# Side-chain swaps in a minibinder against a DUF2314 protein

The target was a DUF2314 domain-containing protein from the Bacillus cereus group.

Target sequence: MYTLVDGLMQNKLHPETFEIPTKEELSSLRNGKIVKLGFEEEGKLTERMWVSIVEVGSDRSEFKGVLDNIPAQLDTVKYQDVIEFEAKNILAIFED

Starting binder: MKVKEIEARAPNFPDKSTHEFLIHRALRRRGYPNARIVSFKARVVRGEKLEEVGGELKLKPFYNVYYTAIIED

The two are predicted to dock like this:
């Protein structure tokens, strides 16, 4: 079973080295935007992978997206899986 | 197996997941949505461009990435 990195917590613990998007940047998220999440499984290295947003919750607290990378080691998530996540899980936004 | 030459741009120096994302996105745009990347080489070239941010012009880096990818579709 995978879990998602809590980027807000990591930023609080390591403010100088663990950057996360600002509230202003997060406010621009909509369907079609690409965000990076950190995927963890027990005993494996964290994989930071890109997810394409397909649904933004009504209060912008919850999201659904499609995994747009093939995991190297993780067994519990695969390319094109639907991923449910929260704003706190967003580690980066892909800017075109 | 097929060999594809792909040009992409990234706003930051690309990590492994970004390389693979850019290659897959290019393949989807070319009509290969289900292709598997067997291997690739990347050549990263940093450039700069002027962007207007908050009414000011600023030099912003960007990264052109040139891939030679071997795929299986």
């Amino acid at each position: 079973m995978y879990t998602l990195v809590d980027g807000l917590m990591q930023n609080k613990l390591h403010p100088e080295t663990f950057e996360i998007p600002t509230k202003e940047e997060l406010s621009s998220l909509r369907n079609g935007k690409i965000v990076k999440l950190g995927f963890e499984e027990e005993g494996k290295l964290t994989e930071r992978m890109w997810v394409s947003i397909v649904e933004v919750g009504s209060d912008r607290s919850e999201f659904k997206g499609v995994l747009d990378n093939i995991p190297a080691q993780l067994d519990t998530v695969k390319y094109q899986d639907v991923i449910e996540f929260e704003a706190k899980n967003i580690l980066a936004i892909f800017e075109d | 197996m097929k060999v594809k030459e792909i040009e992409a741009r990234a706003p930051n120096f690309p990590d492994k997941s970004t390389h693979e994302f850019l290659i897959h996105r290019a393949l989807r745009r070319r009509g290969y949505p289900n292709a598997r990347i067997v291997s690739f080489k990347a050549r990263v070239v940093r450039g700069e461009k002027l962007e207007e941010v908050g009414g000011e012009l600023k030099l912003k880096p960007f990264y052109n990435v040139y891939y030679t990818a071997i795929i299986e579709d």

All structures and binding effects were predicted from computer-built interfaces, and none was measured.

## Tyrosine in place of Arg9, asparagine in place of Asp15

The binder's Arg9 grazed target Phe94, while its Asp15 formed a salt bridge with target Lys36. The mutant bearing both swaps was predicted to stick far worse than the starting design, which remained the lead. No reliable pose emerged. Neutralizing Asp15 plausibly contributed, but the swaps were not separated.

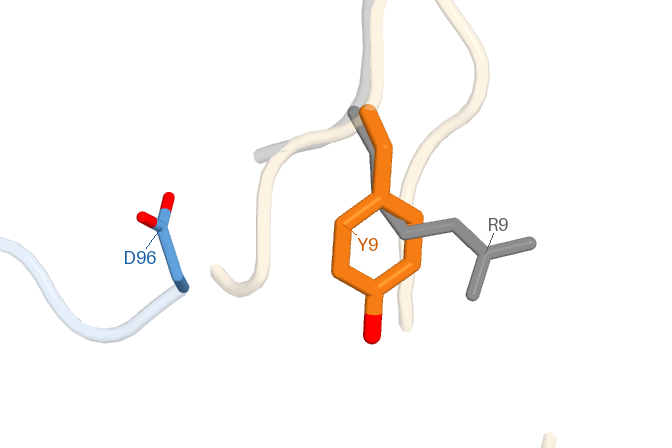
Tyrosine (orange) in place of Arg9 (gray), overlaid on the earlier pose, with target Asp96 (blue). Throughout, dashed lines are the polar contacts of just the one model drawn; the discussion ignores those that don't recur across predictions.

## Glutamate in place of Arg28

Arg28, on the binder's helix, paired with target Asp68. Glutamate there made predicted binding weaker. The mutant's placement was uncertain, perhaps because like charges now faced each other.

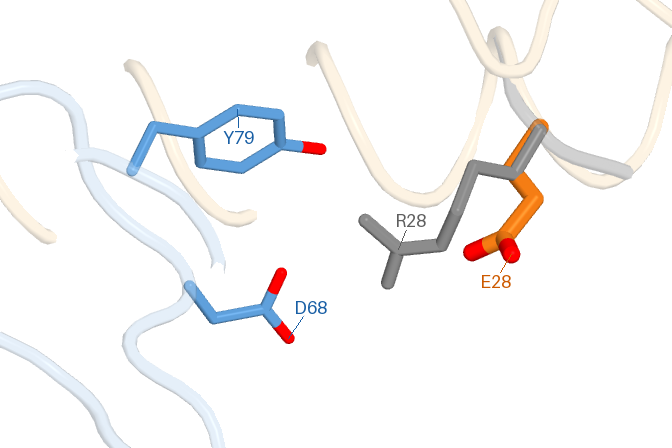
Glutamate in place of Arg28, with target Asp68 and Tyr79.

## Lysine in place of Arg36 and Leu57

Neither of these binder strand residues touched the target consistently. The double lysine mutant was expected to bind about as well as the current lead and was not kept. Neither lysine found a steady partner, which probably explains the indifference.

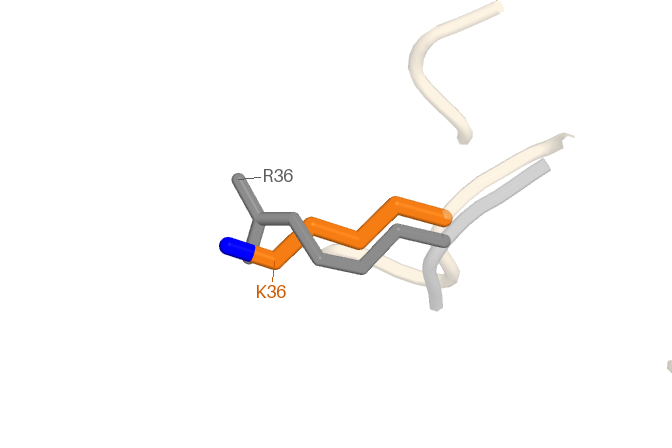
Lysine in place of binder Arg36, with no target residue nearby.

## Leucine in place of Arg25

The binder's helical Arg25 formed a salt bridge with target Asp96. Versus the current lead, the leucine mutant was predicted to bind worse. It lacked a dependable pose, presumably because a hydrocarbon side chain could not replace the charge pair.

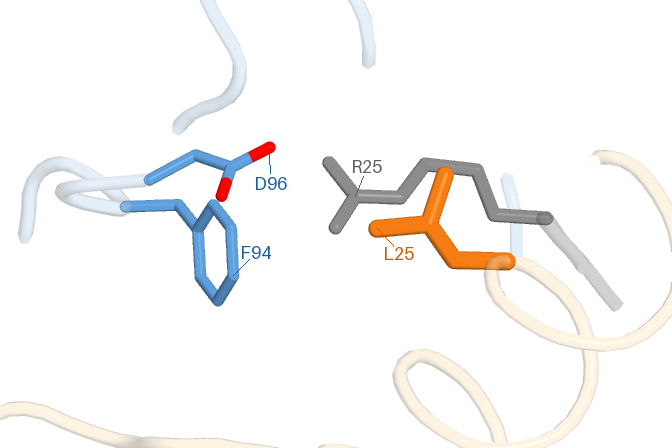
Leucine in place of Arg25, with target Phe94 and Asp96.

## Methionine in place of Pro33

Pro33, in a binder loop, only brushed target Tyr79. The binder bearing methionine was modelled as sticking about as well as the current lead, and proline stayed. Methionine made no lasting contact, suggesting that the original touch mattered little.

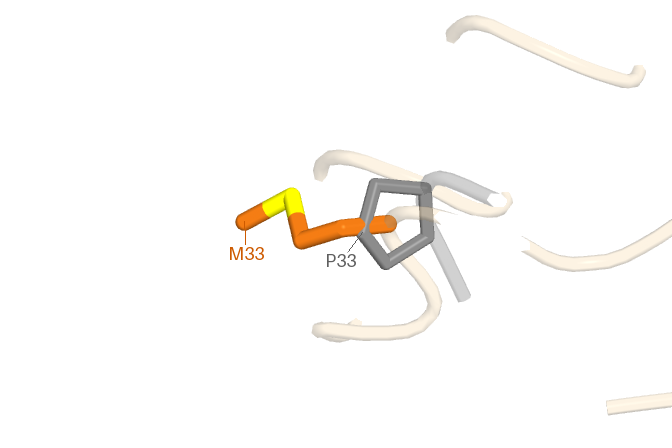
Methionine in place of Pro33, with no target residue nearby.

## Glycine in place of Thr18

Thr18, in the binder's helix, hydrogen-bonded to target Trp50. Glycine made computed binding much weaker. The mutant could not be placed reliably: glycine removed the bonding hydroxyl, and its flexibility may also have loosened the helix.

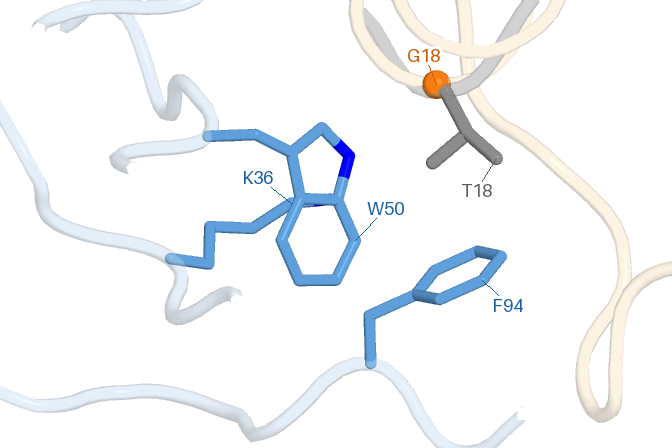
Glycine in place of Thr18, overlaid on the earlier pose, with target Lys36, Trp50 and Phe94.

## Phenylalanine in place of Pro11

The binder's loop residue Pro11 rested against target Phe94 and Glu95. The phenylalanine mutant was expected to bind more avidly than the current lead, and replaced it.

The new ring lay against target Glu95 and Asp96. Elsewhere, binder Arg25 gained packing against target Phe94, and binder Lys60 formed a salt bridge with target Glu95. A larger side chain on a less constrained backbone may have improved the fit around the target's C-terminus.

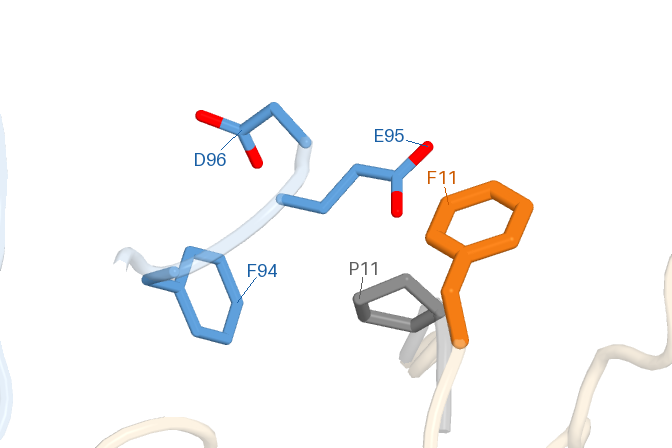
Phenylalanine in place of Pro11, with target Phe94, Glu95 and Asp96.

## Tyrosine in place of Phe21, lysine in place of Arg25

On the binder's helix, Phe21 nestled among target Ile34, Trp50, Asp68 and Phe94, while Arg25 engaged target Phe94 and Asp96. Versus the current lead, the double mutant was predicted to bind far worse. Its pose was unresolved. Tyrosine's hydroxyl may have suited the largely nonpolar site poorly, or lysine may have lacked arginine's reach. Neither swap was tested alone.

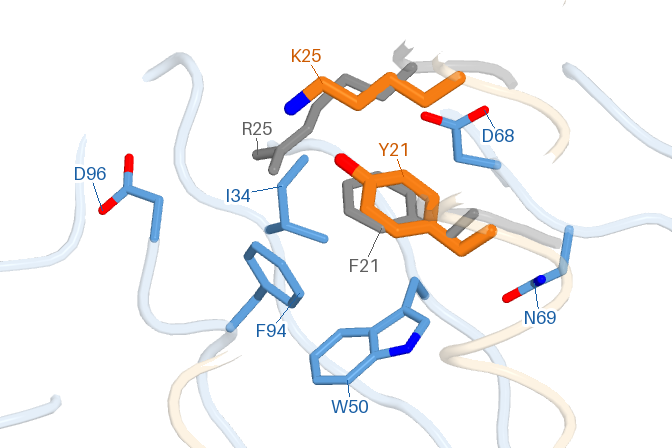
Tyrosine in place of Phe21 and lysine in place of Arg25, with target Ile34, Trp50, Asp68, Asn69, Phe94 and Asp96.

## Aspartate in place of Ser17, tryptophan in place of Glu20

The binder's helical Ser17 hydrogen-bonded to the backbone of target Arg48 and, through its own backbone, to target Asn69. Binder Glu20 skimmed target Asn69 and Ile70. The mutant bearing both swaps was predicted to stick much worse than the current lead.

Aspartate lay against Asn69 and kept that backbone bond but lost the one to Arg48, while tryptophan leaned on Ile70. Aspartate's inability to donate a side-chain hydrogen bond was a plausible cause, though tryptophan's bulk could have contributed.

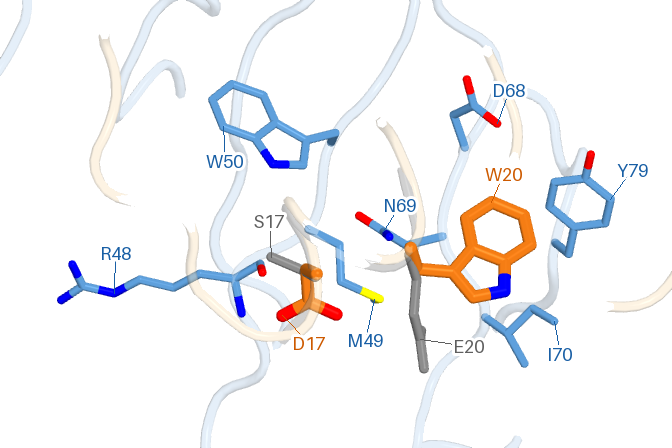
Aspartate in place of Ser17 and tryptophan in place of Glu20, with target Arg48, Met49, Trp50, Asp68, Asn69, Ile70 and Tyr79.

## Glutamate in place of Arg25

Binder Arg25 lay against target Phe94 and paired with target Asp96. Glutamate made modelled binding far weaker. No trustworthy pose resulted. Like leucine, glutamate removed the positive charge, and it probably added repulsion from the target's acidic end.

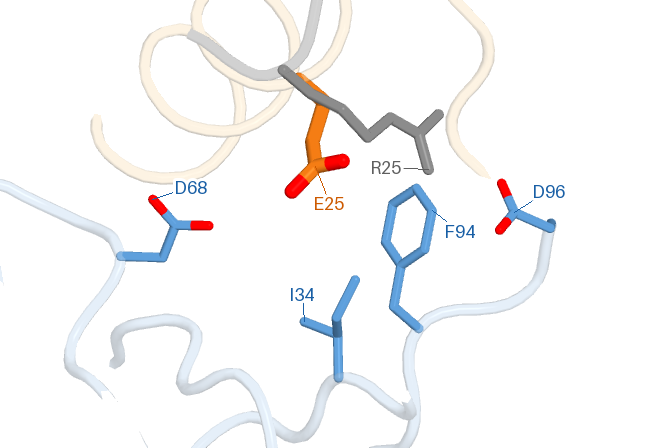
Glutamate in place of Arg25, overlaid on the earlier pose, with target Ile34, Asp68, Phe94 and Asp96.

## Serine in place of Asp15

Asp15 reached from a binder loop to pair with target Lys36. The serine mutant was expected to bind far less avidly than the current lead. Its position on the target was uncertain. This single swap pointed to a need for negative charge here, consistent with the earlier mutant containing asparagine.

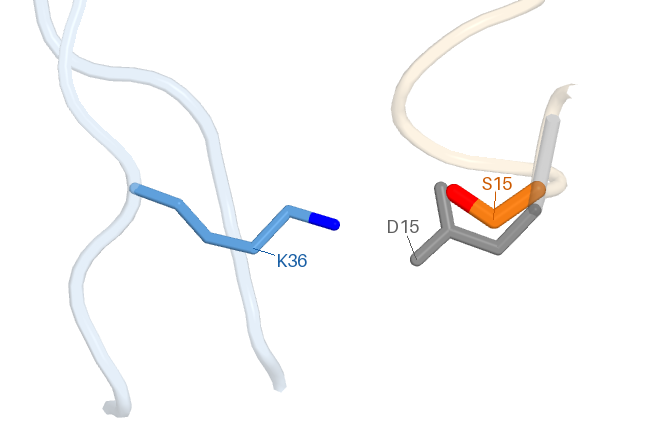
Serine in place of Asp15, with target Lys36.

## Histidine in place of Phe11, serine in place of Phe21

Binder Phe11 touched target Glu95 and Asp96, and binder Phe21 met target Ile34, Trp50, Asp68 and Phe94. Versus the current lead, this mutant was computed to bind far worse. It had no convincing pose. Losing the ring at position 21 probably left a gap, although histidine's share was unknown.

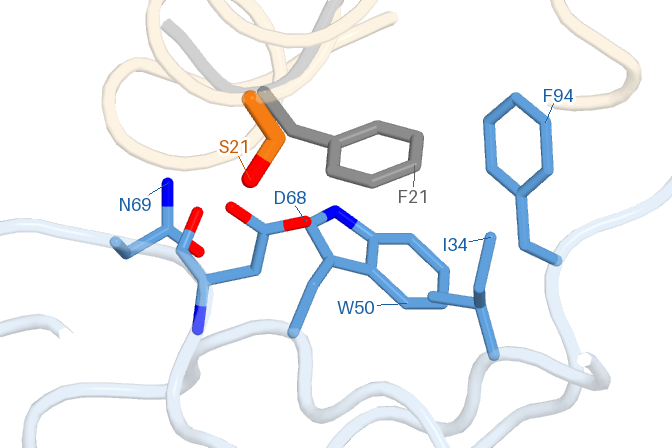
Serine in place of Phe21, overlaid on the earlier pose, with target Ile34, Trp50, Asp68, Asn69 and Phe94.

## Arginine in place of His24

His24, on the binder's helix, sat against target Ile70. The binder bearing arginine was predicted to stick better than the current lead, and the swap was carried forward.

Arginine lay against target Tyr79 instead. Binder Glu20 now pressed against target Asn69 and hydrogen-bonded both to it and to the backbone of Ile70. Arginine's length probably let it reach the aromatic ring, and its charge may have suited nearby target Asp68.

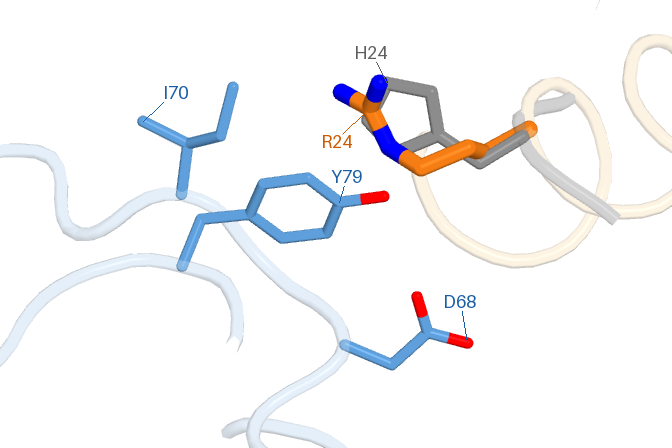
Arginine in place of His24, with target Asp68, Ile70 and Tyr79.

## Glutamate in place of Lys4

Lys4, on the binder's first strand, had no steady target partner. Glutamate left predicted binding essentially unchanged and was not adopted. It found no partner either. Binder Glu20 lost its new contacts, suggesting that they contributed little.

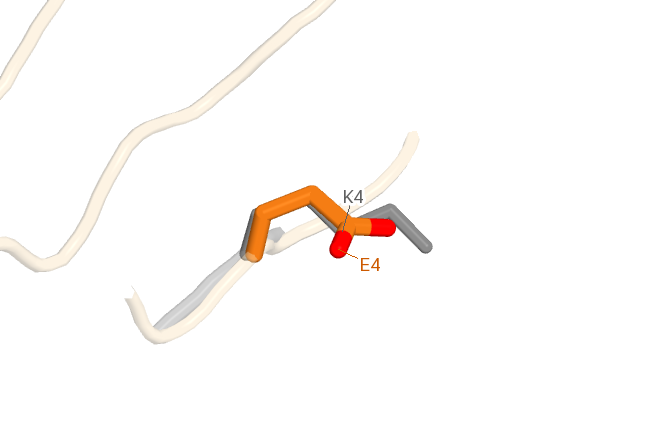
Glutamate in place of Lys4, with no target residue nearby.

## Arginine in place of Lys49, lysine in place of Tyr66

These residues, on the binder's second and third strands, made no persistent target contact. The double mutant was expected to bind more avidly than the current lead, and succeeded it.

Neither new side chain engaged the target steadily. However, binder Arg9 hydrogen-bonded to the backbone of target Asp96, binder Ala10 met target Phe94, and binder Phe11 formed a backbone-to-backbone hydrogen bond with target Glu95. Binder Glu20 lost its contacts with target Asn69 and Ile70. An indirect shift in the binder was possible, but the contacts did not reveal how, or through which swap.

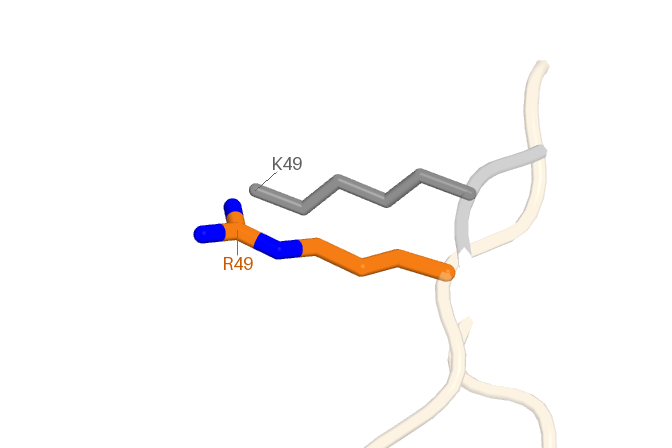
Arginine in place of Lys49, with no target residue nearby.

## Glutamine in place of Asn12

The binder's loop residue Asn12 fitted against target Trp50 and Phe94 and hydrogen-bonded to the backbones of target Ile93 and Glu95. Versus the current lead, the glutamine mutant was predicted to bind worse.

Glutamine merely grazed those residues. The recently gained contacts of binder residues 9 to 11 vanished, although those of Glu20 returned. One extra methylene probably pushed the amide out of register.

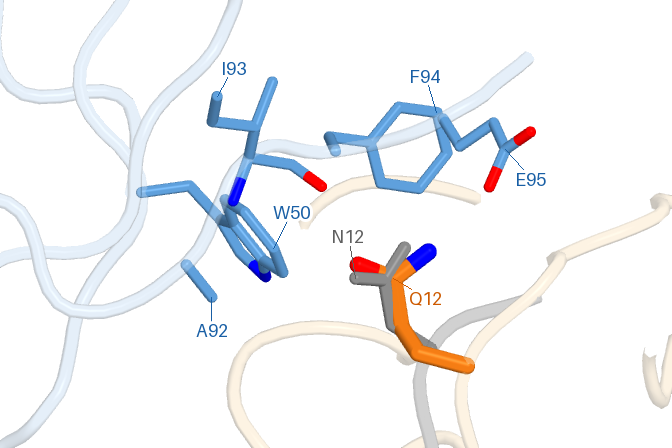
Glutamine in place of Asn12, with target Trp50, Ala92, Ile93, Phe94 and Glu95.

## Histidine in place of Asn12

The current lead retained Asn12, bonded to the target's backbone beside Trp50 and Phe94. The binder bearing histidine was modelled as sticking worse. Histidine held no steady contact, and binder residues 9 to 11 lost the same interactions as with glutamine. Both results suggested a site fitted to asparagine's short amide.

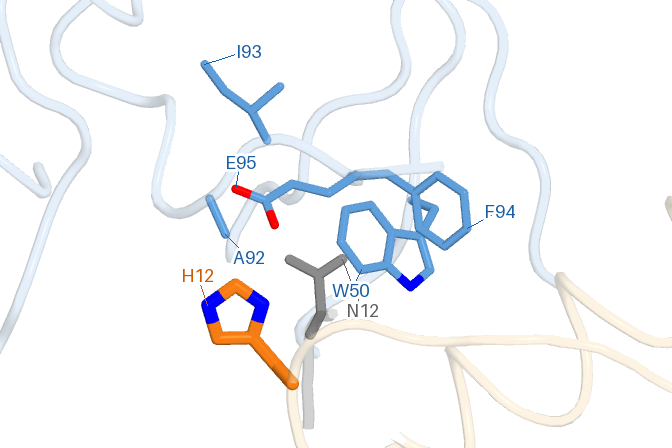
Histidine in place of Asn12, with target Trp50, Ala92, Ile93, Phe94 and Glu95.

## The resulting binder and the target's preferences

The best design carried phenylalanine in place of Pro11, arginine in place of both His24 and Lys49, and lysine in place of Tyr66. It was predicted to bind far better than the start, through a confidently modelled interface.

Final binder: MKVKEIEARAFNFPDKSTHEFLIRRALRRRGYPNARIVSFKARVVRGERLEEVGGELKLKPFYNVKYTAIIED

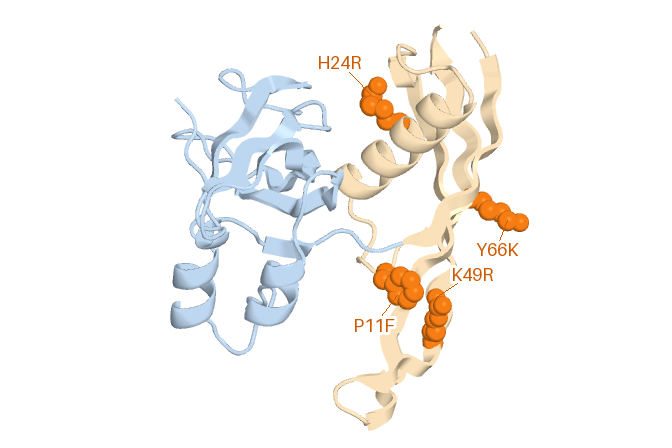
The final complex, with the target pale blue, the binder pale orange and the changed side chains as orange spheres.

The predictions favored a binder helix that set Phe21 against the target's nonpolar Ile34, Trp50 and Phe94, with binder Leu22 alongside. Around that core they favored small hydrogen-bonding side chains: Asn12 and Ser17 for the target's backbone, and Thr18 for its Trp50. The preferred charges were complementary, with binder Asp15 facing target Lys36, and binder Arg25, Arg28 and Lys60 facing target Asp96, Asp68 and Glu95, respectively. Phenylalanine at binder position 11 and arginine at 24 each improved predicted binding, as did Arg49 and Lys66 together.

The predictions disfavored neutralizing binder Asp15, removing the positive charge at 25, reversing it at 25 or 28, placing glycine at 18, or enlarging Asn12. Swaps at Ser17 and Phe21 also looked risky, although they were tested only alongside other changes.